# Nanobody mutations against a Roadblock/LC7 domain-containing protein

The target, a Roadblock/LC7 domain-containing protein from an Ardenticatenales bacterium: MPTYRALPPSTSSTYKIQNLEKELRFLRQLCPTVIGSLLLSAEGLPVASDLPEPFEDEYMAARAAAMMALGERIVGELKRGELELLLINGVEGPITFVRVSDHVALAVLCQPETRIGVMLLDLAYAVSQLRLLLE

The starting nanobody, numbered sequentially along its chain: QVKLEESGGGLVQAGGSLRLSCAASGSTSSIYNMGWFRQAPGKEREFVADIRSSGSSTYYADSVKGRFTIYRDNYKNTVYLQMNSLKPEDTAVYYCNAFLSNSLKSYWGQGTQVTVSS

Predicted starting complex, target first:
Amino acid sequence: MPTYRALPPSTSSTYKIQNLEKELRFLRQLCPTVIGSLLLSAEGLPVASDLPEPFEDEYMAARAAAMMALGERIVGELKRGELELLLINGVEGPITFVRVSDHVALAVLCQPETRIGVMLLDLAYAVSQLRLLLE
Amino acid sequence: QVKLEESGGGLVQAGGSLRLSCAASGSTSSIYNMGWFRQAPGKEREFVADIRSSGSSTYYADSVKGRFTIYRDNYKNTVYLQMNSLKPEDTAVYYCNAFLSNSLKSYWGQGTQVTVSS
């Protein structure tokens, strides 16, 4: 949406889950190797989900938050600034945790044939769209 | 910085066709992809179509596959959306989007109205 997608204060306080889930489905359409994704709070709670079975939102959110918290500590201790993303590349494809805002992160699960460089640009694009909805 | 200007919207009868254009100007060399989104009154914005700068790969929402075609002008940084077999459900404001790989930011046009009458 144009620059006015930033919601008015009263609307932004409730954030419509449907709008966020639609953006997650858009990510899967934009990047065909994405299996699913999840928005989560820094506290490890699901915010919006597009995850396939058998994945459970609560377990994935908690795992993602724990990993990001550890990553934040490591980058801080090594003086690398703030954590932007973590990529865990398994034999059946990458799982990526990306910071969206100070309090929200995106977890993304991809197919094994994923080209990681292209995926990272697609994720950056998706994050730019999600930030507009969360403001 | 990129500026996007949409054109080509209008009123058309069901079954008709329209072609939307989006001209990009400014720092266009870093455009990673350009695409179209749409929003009907009282509804959420939805993805329509996307085209990549490299490889010219295209992607479409299921609701428009086979009816809409996105393509790019080689030298003008202009992206087109050919919309055929239009339905009243396609009525919306259509927005052009460009994502730049160097700034990691999206830029949006002001939108162009498409109205499909039955």

All structures and binding outcomes here are computed predictions, not measurements.

## Y32L/F99K

The nanobody's Tyr32, in CDR1, packs against target Leu121 and hydrogen-bonds to Asp122. Its Phe99, in CDR3, rests on target Ala124 and Tyr125. What happens with leucine and lysine in their places?

The modelled interface deteriorates, and no reliable pose emerges. Leucine cannot make the hydrogen bond, and lysine brings charge to a nonpolar contact, so either could be responsible.

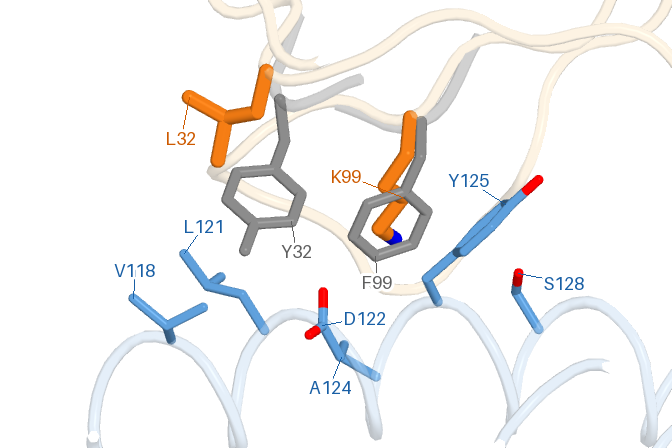
Y32L/F99K appears near target Leu121, Asp122, Ala124 and Tyr125, with old side chains gray, new ones orange and target residues blue. Only one of the repeated predictions is pictured each time, with dashes for its possible hydrogen bonds; some don't hold up in repeat predictions, and the text doesn't count them.

## Y32Q/Y59N

The nanobody's Tyr32 contacts target Leu121 and Asp122, while its Tyr59, in CDR2, only grazes target Gln29 and Leu30. How do two amides compare?

This variant is less likely to bind, by the model, and its placement is uncertain. Amides can hydrogen-bond, but probably offer too little packing surface.

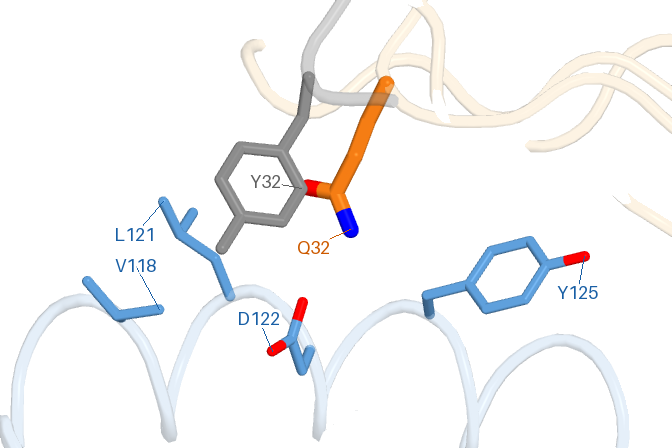
Y32Q is shown beside target Leu121 and Asp122.

## T28I/N33I

In CDR1, Thr28 has no lasting target contact, and Asn33 just brushes target Tyr125. What does isoleucine at both do?

The pair is predicted to be helpful, and this design becomes the incumbent. The nanobody's Ile33 packs against target Tyr125, while its Ile28 stays uninvolved. A hydrophobic side chain meeting the ring is the likely reason, though neither mutation is tested alone.

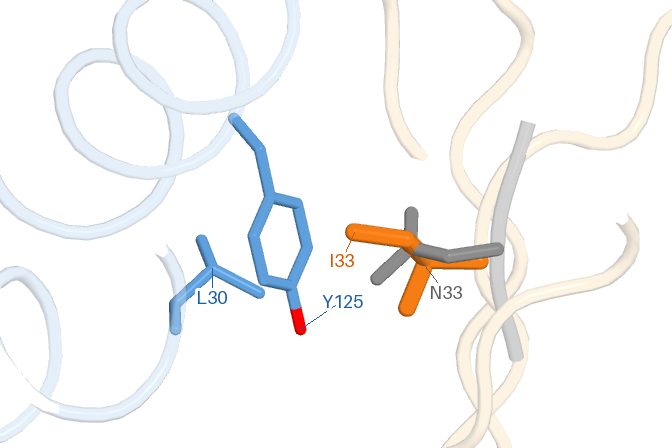
N33I is shown with target Leu30 and Tyr125.

## S106R

The incumbent's Ser106, in CDR3, lightly touches target Tyr125, Ser128 and Gln129. How does arginine fare?

The modelled interface improves, making this the incumbent. Arg106 hydrogen-bonds to target Ser128 and Gln129 and packs against Leu132, plausibly because it combines a polar tip with a long aliphatic stem. The pose shifts: nanobody Phe37 trades target Gln129 for Leu132, and nanobody Phe99 gains target Ser128.

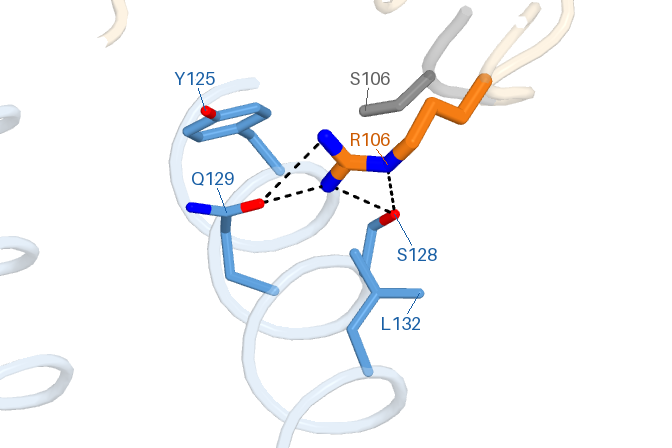
S106R is drawn with target Ser128, Gln129 and Leu132.

## S101L/R106Y

In CDR3, Ser101 sits against target Leu121, and Arg106 engages target Ser128, Gln129 and Leu132. What follows from leucine and tyrosine here?

The combination is predicted to be very harmful, with no dependable pose. Leucine may crowd a tight spot, or tyrosine's rigid ring may miss arginine's hydrogen bonds.

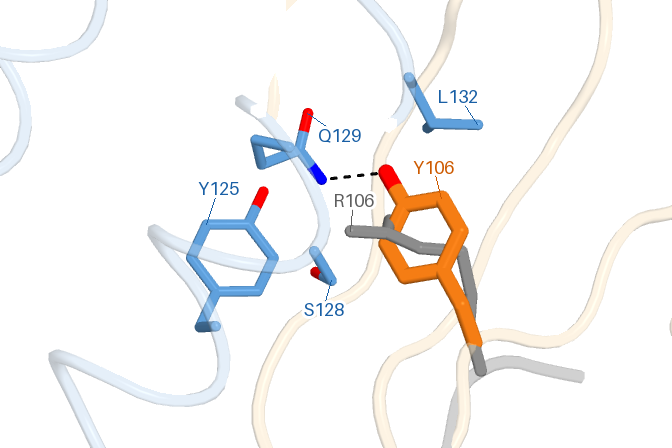
R106Y appears beside target Ser128, Gln129 and Leu132.

## F99Y/R106K

The nanobody's Phe99 lies on target Ala124, Tyr125 and Ser128, and its Arg106 contacts target Ser128, Gln129 and Leu132. What is the effect of two conservative swaps?

The modelled interface deteriorates sharply, and the pose becomes uncertain. Tyrosine's added hydroxyl may not fit, or lysine may substitute poorly; this round cannot separate them.

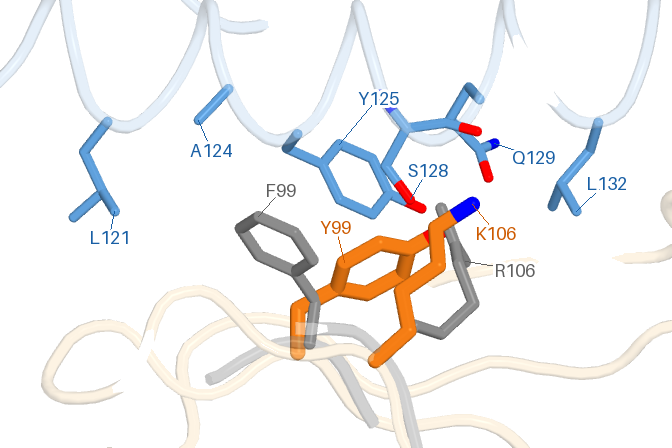
F99Y/R106K is shown with target Ala124, Tyr125, Ser128 and Gln129.

## Y32H/F99M

The nanobody's Tyr32 meets target Leu121 and Asp122, and its Phe99 covers target Ala124, Tyr125 and Ser128. How do histidine and methionine perform?

By the model, binding is much less likely, and no convincing pose is found. Histidine has a shorter reach and methionine lacks a flat ring, so general chemical resemblance may be insufficient.

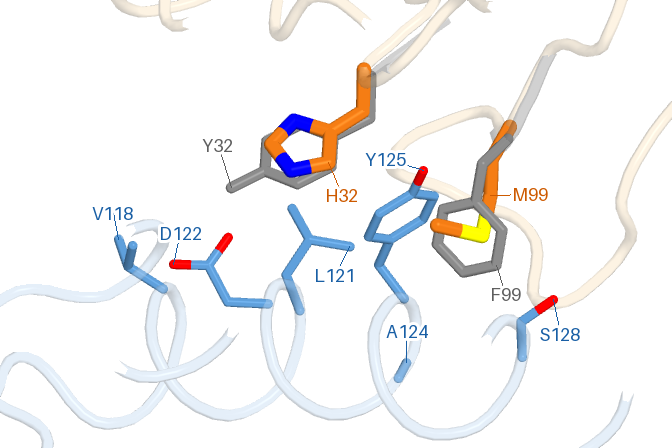
Y32H/F99M appears near target Leu121, Asp122, Ala124 and Tyr125.

## I33V

The nanobody's Ile33 packs against target Tyr125. What does removing one carbon do?

It is predicted to be harmless but no real gain, so the incumbent keeps isoleucine. Val33 still meets target Tyr125, and nanobody Phe37 regains target Gln129. The extra carbon appears dispensable.

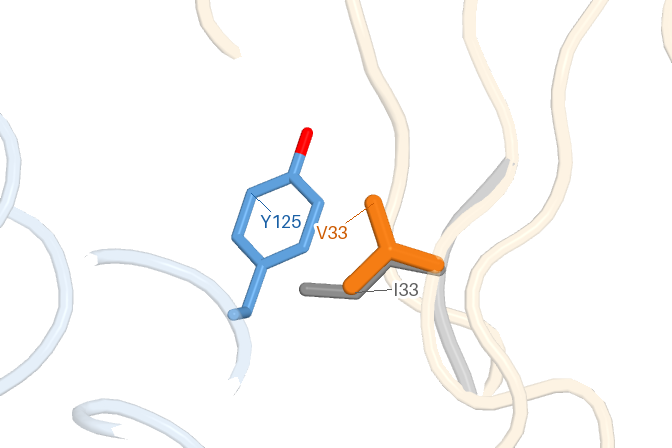
I33V is drawn beside target Tyr125.

## Y32L/R106Y

The nanobody's Tyr32 and Arg106 each hydrogen-bond to the target, the first to Asp122, the second to Ser128 and Gln129. What happens with leucine and tyrosine?

The modelled interface deteriorates severely, leaving no trustworthy pose. Both sets of hydrogen bonds may be disrupted, but neither mutation can be blamed alone.

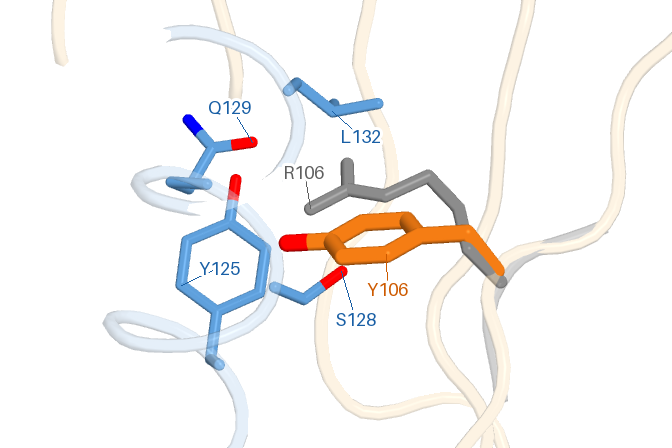
R106Y is shown near target Tyr125, Ser128, Gln129 and Leu132.

## Y59M/F99A

The incumbent's Tyr59 packs against target Phe26, Gln29 and Leu30, and hydrogen-bonds to the backbone of the last two. Its Phe99 rests on target Ala124, Tyr125 and Ser128. Where do methionine and alanine lead?

They are predicted to be very harmful, and the model cannot place the nanobody confidently. Alanine probably leaves a cavity, while methionine forfeits the hydroxyl's bonds.

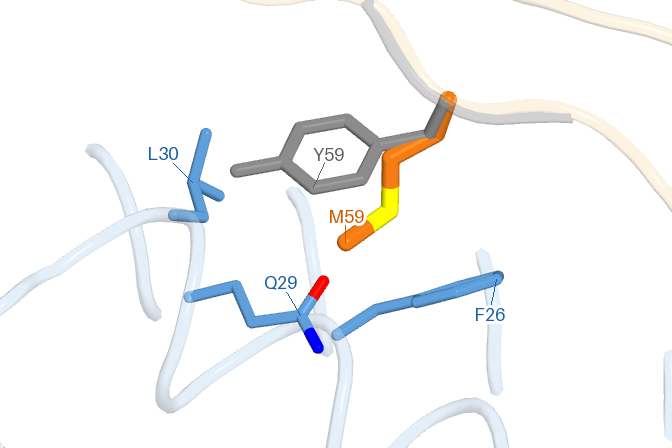
Y59M appears with target Phe26, Gln29 and Leu30.

## Y32V

The nanobody's Tyr32 packs against target Leu121 and bonds to Asp122. How does valine alone compare?

This variant is far less likely to bind, by the model, and lacks a reliable pose. The single mutation shows that position 32 matters, probably because tyrosine supplies both a broad ring and a distant hydroxyl.

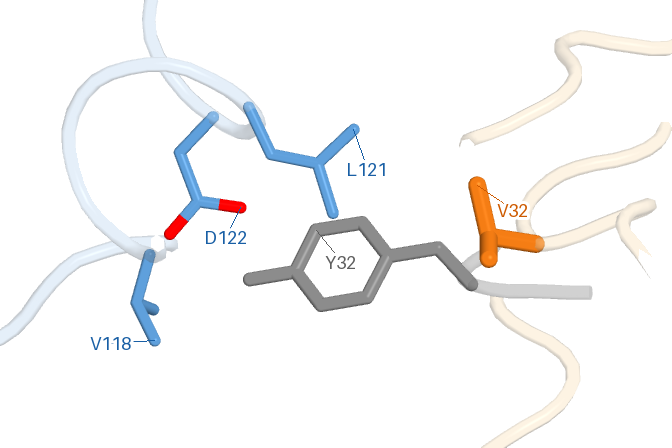
Y32V is drawn with target Val118, Leu121 and Asp122.

## S103N/R106K

In CDR3, Ser103 makes no consistent target contact, while Arg106 engages target Ser128, Gln129 and Leu132. What do asparagine and lysine change?

The modelled interface holds about level, and the incumbent stays. Lys106 keeps those contacts and also packs against target Ser128. Nanobody Asn103 remains uninvolved, and Phe37 picks up target Gln129. Lysine seems an adequate substitute, which points to F99Y as the earlier problem in F99Y/R106K.

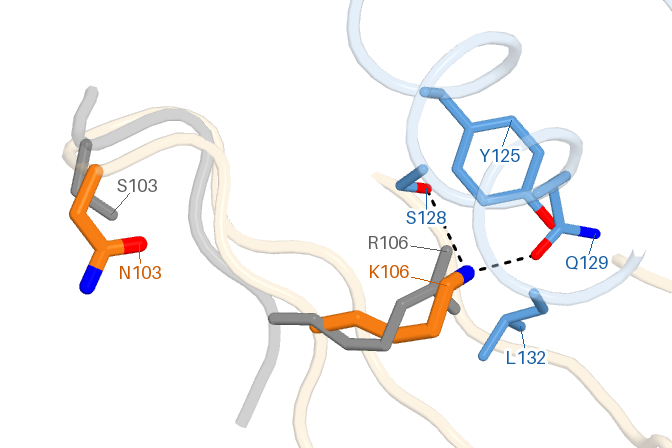
S103N/R106K is shown with target Ser128, Gln129 and Leu132.

## Y59L/F99Q

The nanobody's Tyr59 contacts target Phe26, Gln29 and Leu30, and its Phe99 contacts target Ala124, Tyr125 and Ser128. How do leucine and glutamine fare?

The modelled interface deteriorates greatly, with no settled pose. Polar glutamine may be a poor replacement for the phenyl ring, though leucine's share is unknown from this round.

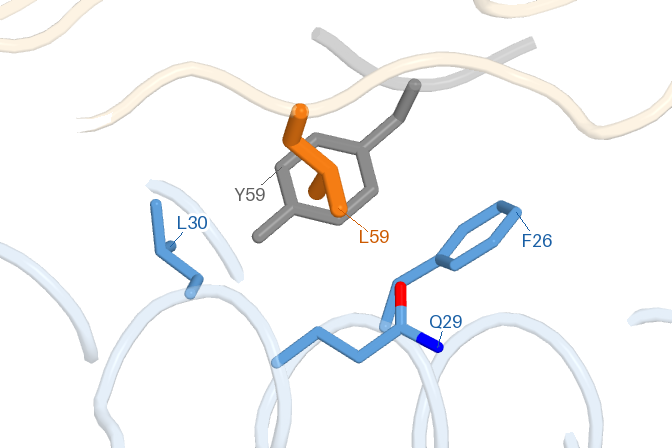
Y59L appears beside target Phe26, Gln29 and Leu30.

## R52P

In CDR2, Arg52 packs against target Leu30, hydrogen-bonds to its backbone and forms a salt bridge with target Asp122. What does proline do?

It is predicted to be very harmful, and no credible pose remains. Proline can make neither polar interaction and may also distort the loop.

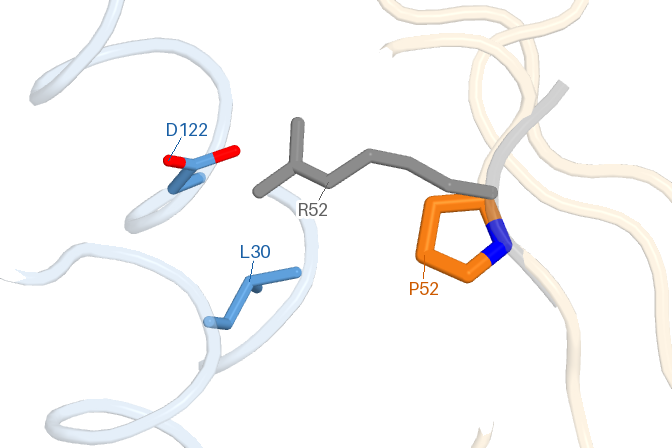
R52P is shown with target Leu30 and Asp122.

## D50E/R106P

Asp50, in CDR2, packs against and hydrogen-bonds to target Tyr125. The nanobody's Arg106 contacts target Ser128, Gln129 and Leu132. What follows from glutamate and proline?

Binding becomes far less likely, by the model. The nanobody docks differently: its Glu50 meets target Arg115 and bonds to the backbone of Ile116 and Gly117, while its Pro106 touches target Leu121. These contacts apparently fail to replace those lost.

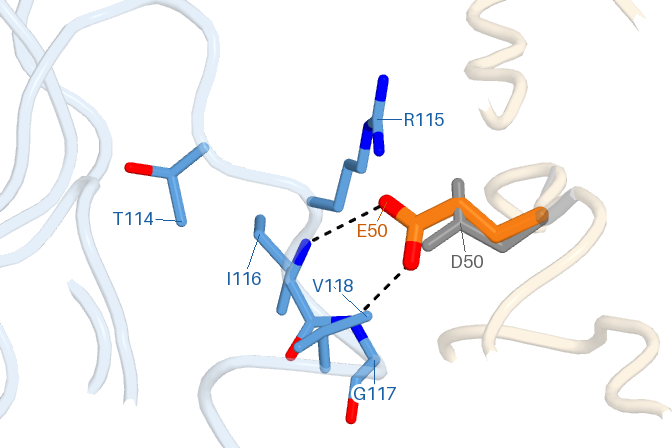
D50E is drawn with target Arg115, Ile116 and Gly117.

## D50S/F99D

The nanobody's Asp50 and Phe99 both contact target Tyr125, with Phe99 also touching Ala124 and Ser128. What is the effect of serine and aspartate?

The modelled interface deteriorates drastically, and placement is uncertain. Serine may fall short of the tyrosine, and burying aspartate's charge is probably costly.

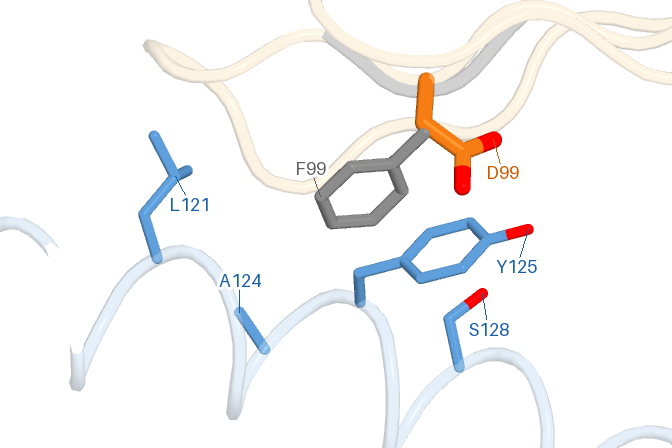
F99D appears near target Ala124, Tyr125 and Ser128.

## R52K/Y59L

The nanobody's Arg52 links target Leu30 and Asp122, and its Tyr59 packs and hydrogen-bonds around target Phe26, Gln29 and Leu30. How do lysine and leucine compare?

The modelled interface improves greatly, giving a new incumbent. In a shifted pose, Lys52 retains all of arginine's interactions, and Leu59 keeps the packing without the hydrogen bonds. Smaller side chains may seat better, but the contacts do not explain the gain, and neither mutation earns sole credit. The result also suggests F99Q was the trouble in Y59L/F99Q.

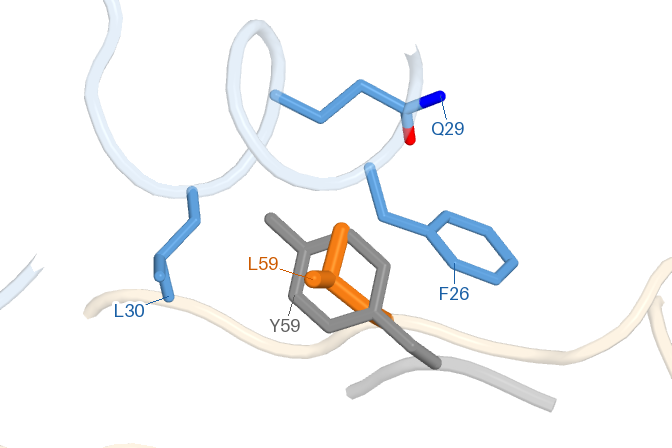
Y59L is shown with target Phe26, Gln29 and Leu30.

## What this target wants from a binder

The best design carries T28I/N33I/R52K/Y59L/S106R and, by the model, is far more likely to bind than the start, with a confidently predicted interface.

Its sequence: QVKLEESGGGLVQAGGSLRLSCAASGSISSIYIMGWFRQAPGKEREFVADIKSSGSSTLYADSVKGRFTIYRDNYKNTVYLQMNSLKPEDTAVYYCNAFLSNSLKRYWGQGTQVTVSS

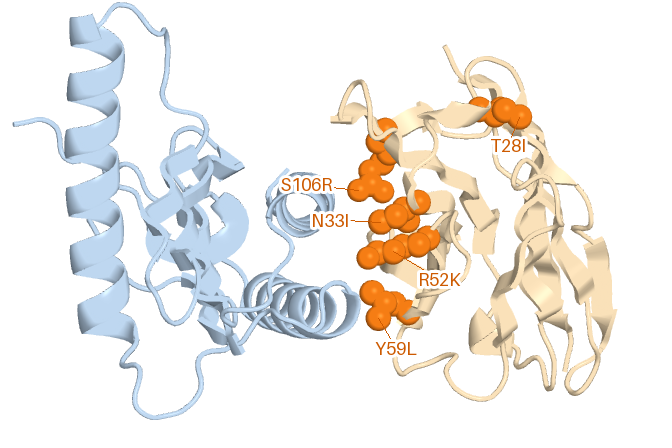
The final complex shows the target in pale blue, the nanobody in pale orange and its mutated side chains as orange spheres.

Along the target's helical surface from Leu121 to Leu132, the predictions favor tyrosine at nanobody position 32, isoleucine or valine at 33, phenylalanine at 99, and arginine or lysine at 106. They also support keeping nanobody Asp50 against target Tyr125, although it changes only in pairs.

Around target Phe26, Gln29 and Leu30, they favor hydrophobic leucine at nanobody position 59 together with lysine at 52, whose positive charge reaches target Asp122. The nanobody's framework adds packing, with Phe47 on target Phe26, and Phe37 and Trp108 on target Leu132.

The clearest things to avoid are valine at nanobody position 32 and proline at 52, each predicted to be very harmful alone. Every variant replacing the nanobody's Tyr32 or Phe99 fares worse, as do those with tyrosine or proline at 106, though the evidence at 99 and 106 comes entirely from paired mutations.